The target is a MarR family HTH transcriptional regulator from Bacillota.

Target sequence: MNKEKEQQLNEALVLFSFAYKTFTEEPDLIIKKYGIQRIHHRILFFVARFPGLSVNELLKLLEISKQALHKPMHILINKGLIFSKESDYDRRIKEIFLTNEGERLEKEISNIQREHLLSIFSQFHNGDEKSWLEIMRQLSLKRLGYAAWNKKK

Starting minibinder sequence: PSAAEREFAREQFEFMLEIFTEGLAELKDKIEKLDKKGIGNMTIAEKAEYIQAKEEYVELGEELVKFIKDNQ

Predicted complex (target, then binder):
């Protein structure tokens, strides 16, 4: 590998970090205002996409342990952003839903990110956006959370 | 509070209680499996996991006690 290629790859490596900071900056202001953290937004996002998610399905999407889930879930329930109910098919399974306020908050945060992506993509051809998505999919293939996302979508 | 409101609150409490207890059970199972293996047979990574799991078990147990107390 020559020096020019190595420099290009080093830039690609750091761009994940800078791009992530860009996409989380404005959402973080809303997250802080509500007294929650990024993990709470991730939970709200997945439950918004898949109403009635089980705890086990949510854990797969988040790629966290069951013991790591209790604090975020307690906060979201106490703030009236999510609720659970027993499954009609198996009373041992709890299904997770957003409240009306949870839906409003999730849209507020995620709309900022979607609109930002749309603005950036509008500066490129459709082929460039598709290529970027395919590269991001390849980087994500080994994630159990991405497999869970694909199974549910 | 109405009967429906009490039932909803009970459902949320039981949901959280289940998360706490299942988290403790997962940690206990991990600790017991490593206990049976014996520390002399553990890799460096397994020893670190063992210590971490024991610390998390105590912390989660204390948080469960507080959760129950706060909801009485």
């Amino acid at each position: 590998m020559n020096k020019e290629k190595e420099q290009q790859l080093n830039e690609a490596l750091v761009l994940f970090s800078f791009a992530y900071k860009t996409f989380t900056e404005e959402p973080d202001l809303i997250i802080k205002k509500y007294g929650i953290q990024r993990i709470h937004h991730r939970i709200l996002f997945f439950v918004a996409r898949f109403p009635g998610l089980s705890v086990n399905e949510l854990l797969k999407l988040l790629e966290i342990s069951k013991q790591a889930l209790h604090k975020p879930m307690h906060i979201l329930i106490n703030k009236g952003l999510i609720f659970s109910k027993e499954s009609d098919y198996d009373r041992r399974i709890k299904e997770i839903f957003l409240t009306n306020e949870g839906e409003r908050l999730e849209k507020e945060i995620s709309n900022i990110q979607r609109e930002h992506l749309l603005s950036i993509f509008s500066q490129f051809h459709n082929g460039d956006e598709k290529s970027w998505l395919e590269i991001m999919r390849q980087l994500s293939l080994k994630r159990l959370g991405y497999a869970a996302w694909n199974k549910k979508k | 509070p109405s009967a429906a409101e009490r039932e909803f609150a009970r459902e949320q409490f039981e949901f959280m209680l289940e998360i706490f207890t299942e988290g403790l059970a997962e940690l206990k199972d991990k600790i017991e499996k490593l206990d049976k293996k014996g520390i002399g047979n553990m890799t460096i990574a397994e020893k670190a996991e063992y210590i971490q799991a024991k610390e998390e078990y105590v912390e989660l147990g204390e948080e469960l006690v507080k959760f129950i107390k706060d909801n009485q």

Every structure and binding outcome here is a computed prediction, and none has been measured.

Problem: The starting design is our first baseline, and its Leu27 rests against target Gln67. How is Leu27Phe expected to bind by comparison?

Solution: Likely far more weakly, so leucine stays. The variant cannot be placed reliably on the target, perhaps because a rigid aromatic ring is too bulky beside Gln67.

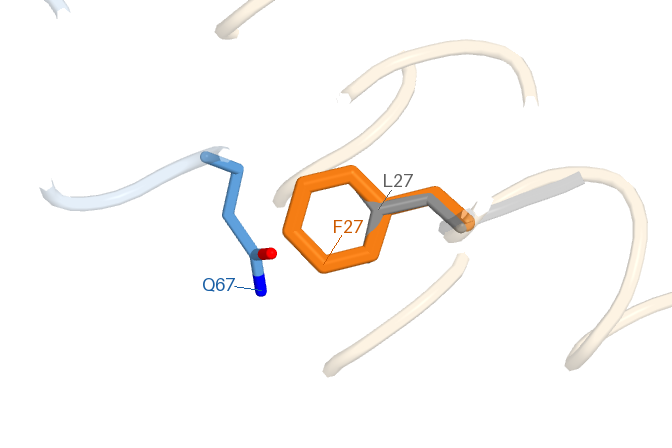
Leu27Phe is overlaid on the baseline pose near target Gln67, with the old side chain gray, the new one orange and the target blue. In every panel, a dashed line is a polar contact in that particular model; only those that persist from model to model count as bonds in the text.

Problem: Binder Ile19, on the first helix, nestles against target Leu69, His70 and Met73. Does predicted binding drop with Ile19Ala?

Solution: Yes, it drops steeply, and we keep isoleucine. No convincing bound arrangement emerges. Alanine's lone methyl group probably leaves a gap where the branched side chain covers the target's surface.

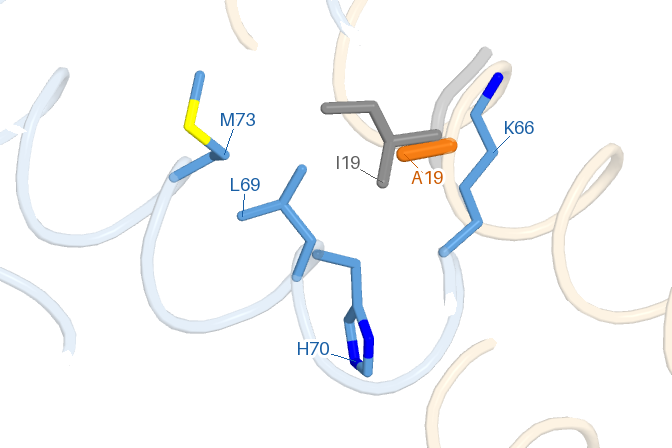
Ile19Ala is shown with target Lys66, Leu69, His70 and Met73.

Problem: Binder Phe15 sits among target Val55, Met73, Ile77, Ser84, Lys94 and Ile96. Would Phe15Gln count as an affinity-maturing substitution?

Solution: No, it severely erodes predicted affinity, so phenylalanine remains. The complex becomes uncertain, plausibly because a polar amide is a poor replacement for a ring in this largely hydrophobic pocket.

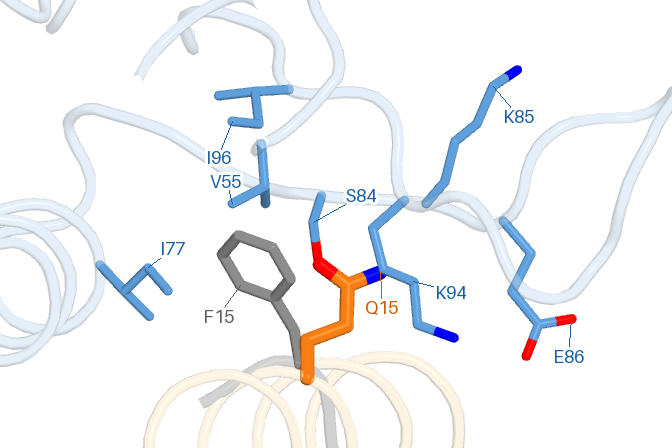
Phe15Gln is overlaid on the baseline pose, with target residues including Val55, Ile77, Lys94 and Ile96.

Problem: Binder Glu22 forms a salt bridge with target Lys66. Would Glu22Gln disrupt binding?

Solution: No, modelled binding looks about the same, and the baseline stands. Glutamine only grazes target Val55 and Lys66. The lost bridge seems to contribute little, as often happens when water competes for both charges.

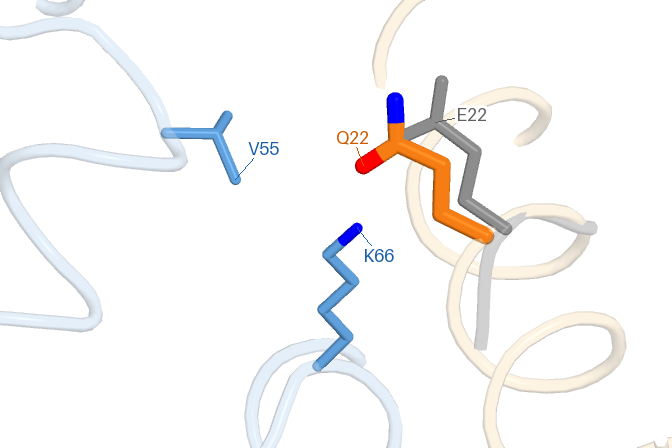
Glu22Gln appears beside target Val55 and Lys66.

Problem: On the binder's second helix, Glu59 pairs with the positive charge of target Lys71. What should we expect of Glu59Trp relative to the baseline?

Solution: Binding is likely much impaired, and glutamate stays. There is no trustworthy pose to inspect. Losing the salt bridge, adding a large indole ring, or both could be responsible.

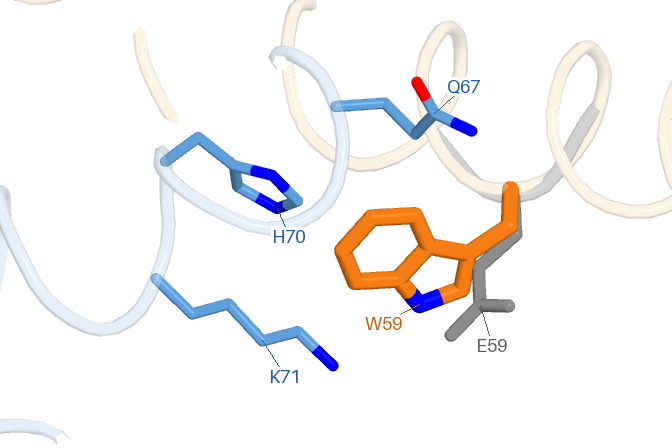
Glu59Trp is overlaid on the baseline pose near target Gln67, His70 and Lys71.

Problem: Binder Glu63 hydrogen-bonds to target His70 and forms a salt bridge with Lys71. Consider Glu63Tyr: does binding fall?

Solution: Yes, it is predicted to fall, so we retain glutamate. The variant's placement is uncertain. Tyrosine can form hydrogen bonds, but a neutral ring may suit this spot less well than a flexible acid.

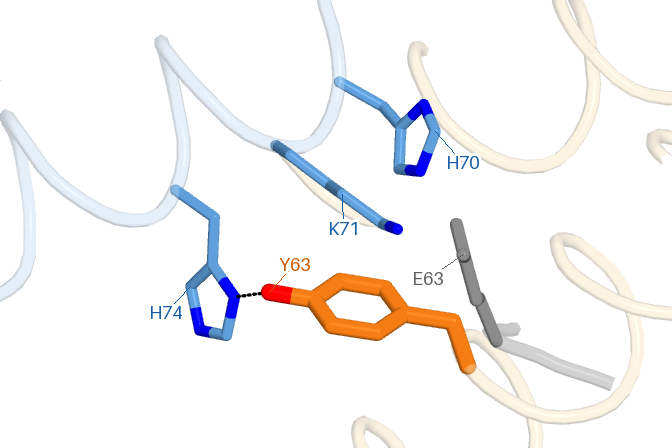
Glu63Tyr is shown with target His70, Lys71 and His74.

Problem: Binder Glu11 makes only glancing contact with target Ser84. Would Glu11Gln mature affinity?

Solution: Yes, predicted affinity improves, and this variant becomes the baseline. Gln11 lies against target Glu86 and hydrogen-bonds to its backbone. Binder Arg10 also gains a salt bridge with Glu86, although binder Glu7 now sits close to that same negative charge. The amide probably helps by removing a repelling charge and supplying a hydrogen-bond donor that glutamate lacks.

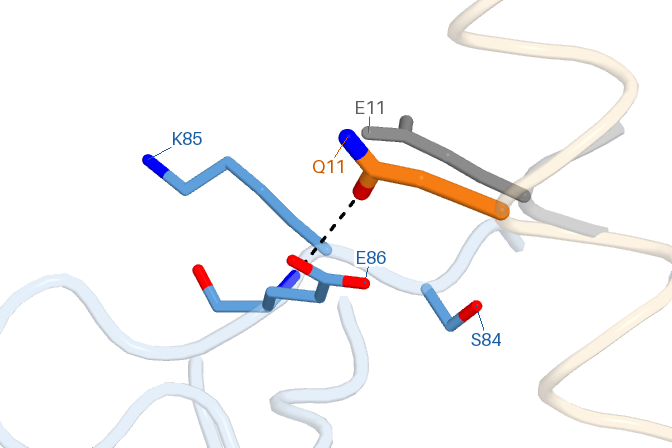
Glu11Gln appears alongside target Ser84, Lys85 and Glu86.

Problem: Binder Gln11 holds the backbone of target Glu86, while binder Met16 lies across target His70, Met73, His74 and Ile77. Would Gln11His/Met16Trp disrupt binding?

Solution: Yes, predicted binding is badly disrupted, and neither substitution is kept. No dependable complex emerges. Tryptophan may crowd the target helix, and histidine may miss the backbone bond, but this trial cannot separate their effects.

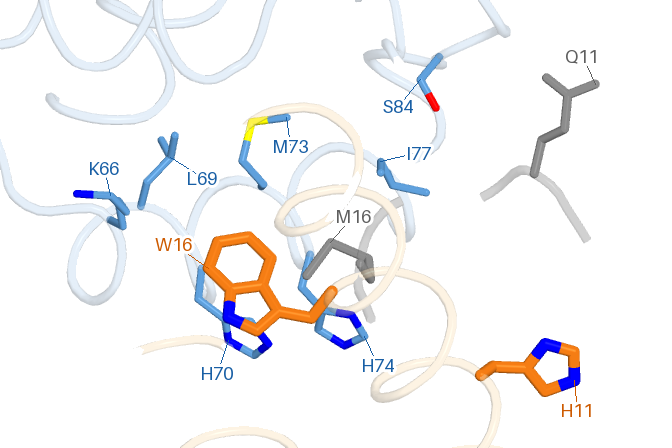
Gln11His/Met16Trp is shown with target residues including His70, Met73, His74, Ile77 and Ser84.

Problem: In the baseline, binder Glu18 makes a salt bridge with target Lys94. How is Glu18Gln expected to compare?

Solution: Binding is likely improved, and Gln18 joins the baseline. It lies along Lys94, hydrogen-bonds to it, and also bonds to the backbone of target Arg92. Binder Gln12 gains contact with target Ile77 as well. An amide both donates and accepts hydrogen bonds, which may be worth more here than the charge pair.

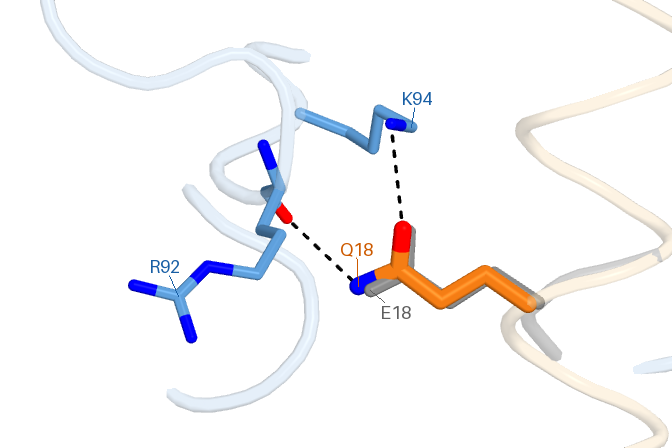
Glu18Gln appears with target Arg92 and Lys94.

Problem: Glu56, on the binder's second helix, hydrogen-bonds to target Gln67. Does binding drop with Glu56Asn?

Solution: No, predicted binding climbs, and we carry Asn56 forward. The bond to Gln67 survives, binder Glu26 gains hydrogen bonds to the backbone of target Lys66 and Gln67, and binder Ile19 picks up target Leu69. In exchange, binder Gln12 loses a hydrogen bond to target Ser84, and binder Ile19 and Glu22 lose packing against target Val55 and Lys66, respectively. The shorter, neutral side chain may let this end of the binder settle more favorably.

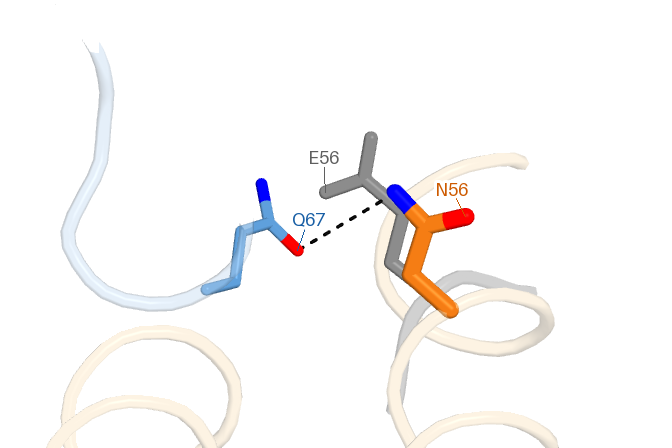
Glu56Asn is shown beside target Gln67.

Problem: Binder Arg10 forms a salt bridge with target Glu86, and binder Asn56 hydrogen-bonds to target Gln67. Would Arg10Thr/Asn56Thr be an affinity-maturing change?

Solution: No, computed affinity erodes sharply, and the baseline stands. Thr10 has no lasting contact with the target, and Thr56 touches Gln67 without the hydrogen bond. Binder Gln11 also loses its hold on Glu86, while binder Glu14 comes close to that like charge. Weaker polar contacts at both sites probably outweigh the contacts gained elsewhere, though neither substitution can be blamed alone.

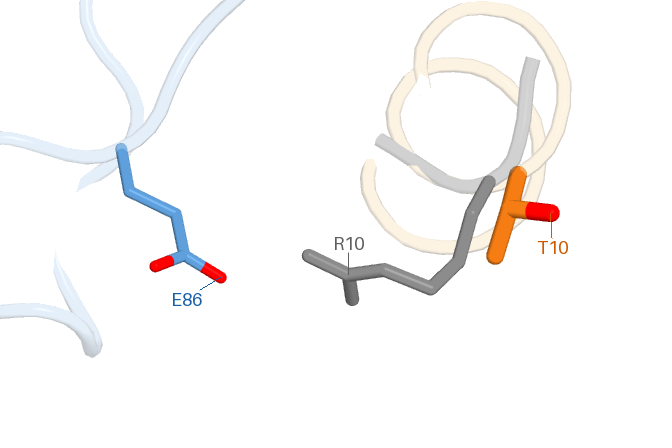
Arg10Thr, one of the paired substitutions, is shown with target Glu86.

Problem: Gly23, within the binder's first helix, just brushes target Lys66 and Gln67. Would Gly23Pro disturb binding?

Solution: Yes, the predicted disruption is large, so glycine stays. Proline rests on Lys66, but binder Gln11 and Gln18 lose their hydrogen bonds to target Glu86 and Lys94, and binder Met16 leaves target His70. Proline lacks the backbone hydrogen that a helix relies on, so a distorted helix could explain these distant losses.

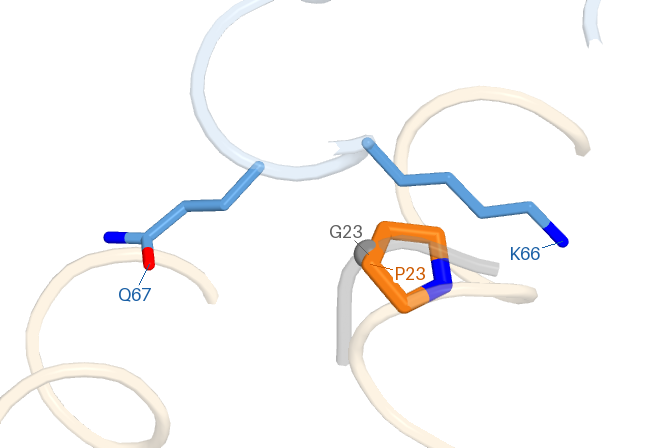
Gly23Pro appears near target Lys66 and Gln67.

Problem: Binder Glu26 lies against target Ser65 and Lys66 and hydrogen-bonds to the backbone of Lys66 and Gln67. What binding outcome should we expect from Glu26Gln?

Solution: Likely impaired relative to the baseline, which keeps glutamate. Gln26 retains the packing and backbone bond at Lys66 but loses Ser65 and the bond to Gln67. A carboxylate accepts hydrogen bonds through both oxygens, so it probably suits neighboring backbone NH groups better than an amide does.

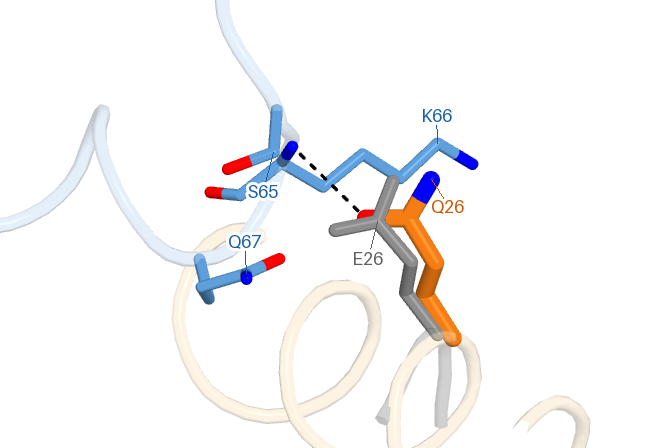
Glu26Gln is shown with target Ser65, Lys66 and Gln67.

Problem: Binder Phe20 leans on target His70, and binder Leu27 on target Gln67. Judge Phe20Met/Leu27Gln: does binding decline?

Solution: No, it is predicted to rise, and both substitutions enter the baseline. Met20 and Gln27 keep the same partners. Binder Ile19 trades target Leu69 for Val55, binder Glu22 again lies against target Lys66, and binder Glu7 sits near the like charge of target Glu86. Flexible methionine may fit His70 more easily, and glutamine may suit its polar neighbor, but the contacts do not settle the cause or say which substitution helps.

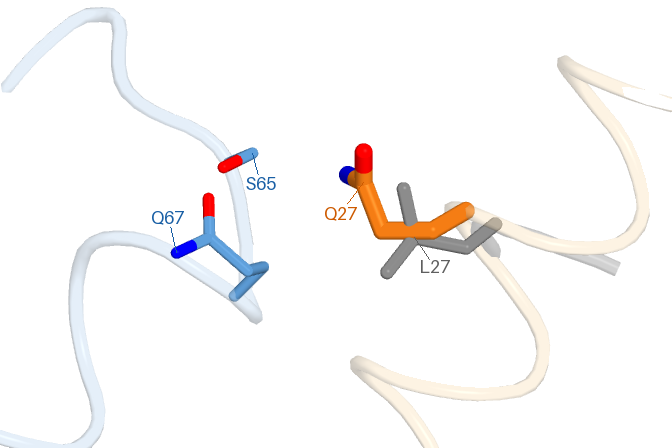
Leu27Gln, one of the paired substitutions, appears with target Ser65 and Gln67.

Problem: Binder Phe15 still occupies the pocket lined by target Val55, Met73, Ile77, Ser84, Lys94 and Ile96. Would Phe15Tyr mature affinity?

Solution: No, expected affinity erodes greatly, and phenylalanine stays. Just one added hydroxyl leaves the binder without a reliable placement. Together with Phe15Gln, this suggests a snug pocket that tolerates buried polar groups poorly.

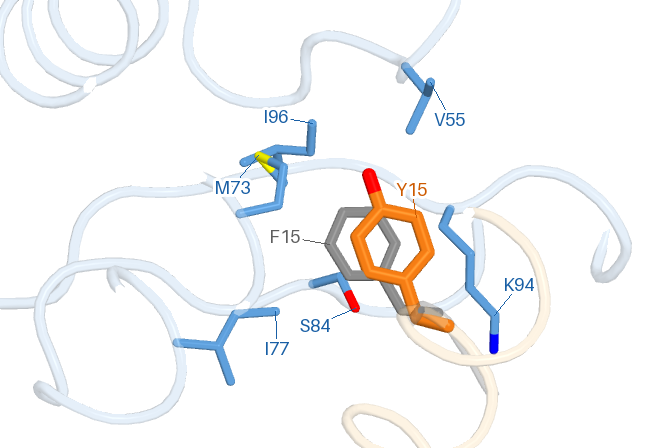
Phe15Tyr is shown among target Val55, Met73, Ile77, Ser84, Lys94 and Ile96.

Problem: Lys47, on the binder's second helix, makes no consistent contact with the target. Would Lys47Arg disrupt binding?

Solution: No, predicted binding looks undisturbed, and the baseline keeps lysine. Arginine finds no regular partner on the target either, so exchanging these positive side chains presumably matters little to the interface.

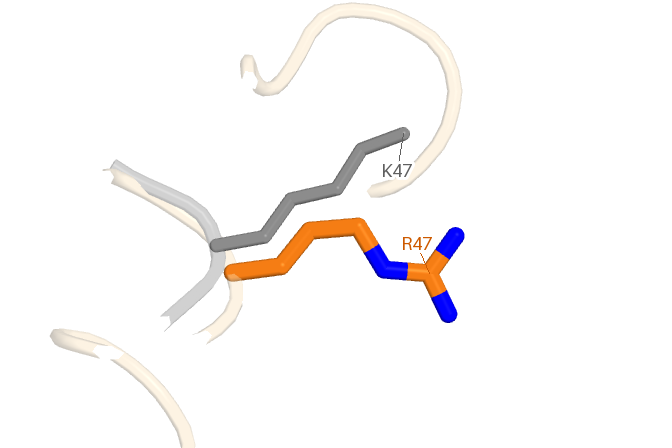
Lys47Arg is shown with no target residue near enough to draw.

The best design overall carries Glu11Gln/Glu18Gln/Phe20Met/Leu27Gln/Glu56Asn and is predicted to bind far better than the start, with a confidently modelled interface.

Final sequence: PSAAEREFARQQFEFMLQIMTEGLAEQKDKIEKLDKKGIGNMTIAEKAEYIQAKENYVELGEELVKFIKDNQ

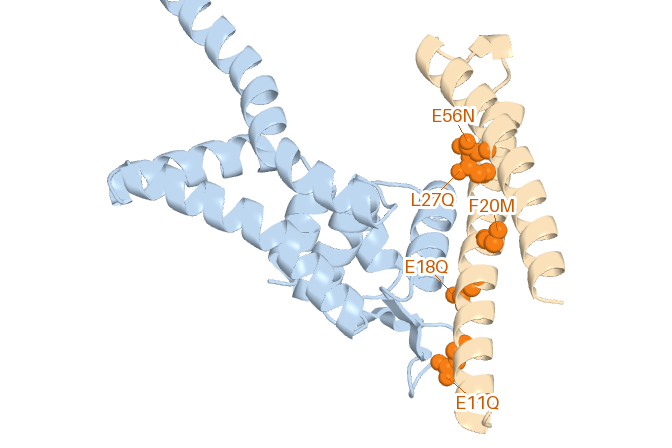
The whole final complex has the target in pale blue, the binder in pale orange and the side chains that differ from the start as orange spheres.

What, then, does this target want from a binder? The predictions favor a hydrophobic center on the binder's first helix. Phe15 fills the pocket around target Val55, Met73, Ile77 and Ile96, while binder Met16, Ile19 and Met20 cover the target helix around His70.

Around that center, they favor polar groups matched to the target's backbone. Binder Gln11 and Gln18 offer neutral amides to the backbone of target Glu86 and Arg92, and binder Glu26 offers a carboxylate to that of target Lys66 and Gln67. The best design also sets Arg10 against target Glu86, the amides Gln27 and Asn56 against target Gln67, and the acids Glu59 and Glu63 beside target Lys71. Salt bridges are not all equally useful: the charge at binder position 22 appears dispensable, and position 18 does better with an amide.

On the binder, the predictions argue against a polar group at 15, truncation to alanine at 19, proline at 23, an amide in place of the acid at 26, and aromatic bulk at 27, 59 or 63. They also disfavor Gln11His/Met16Trp and Arg10Thr/Asn56Thr, although these are judged only as pairs.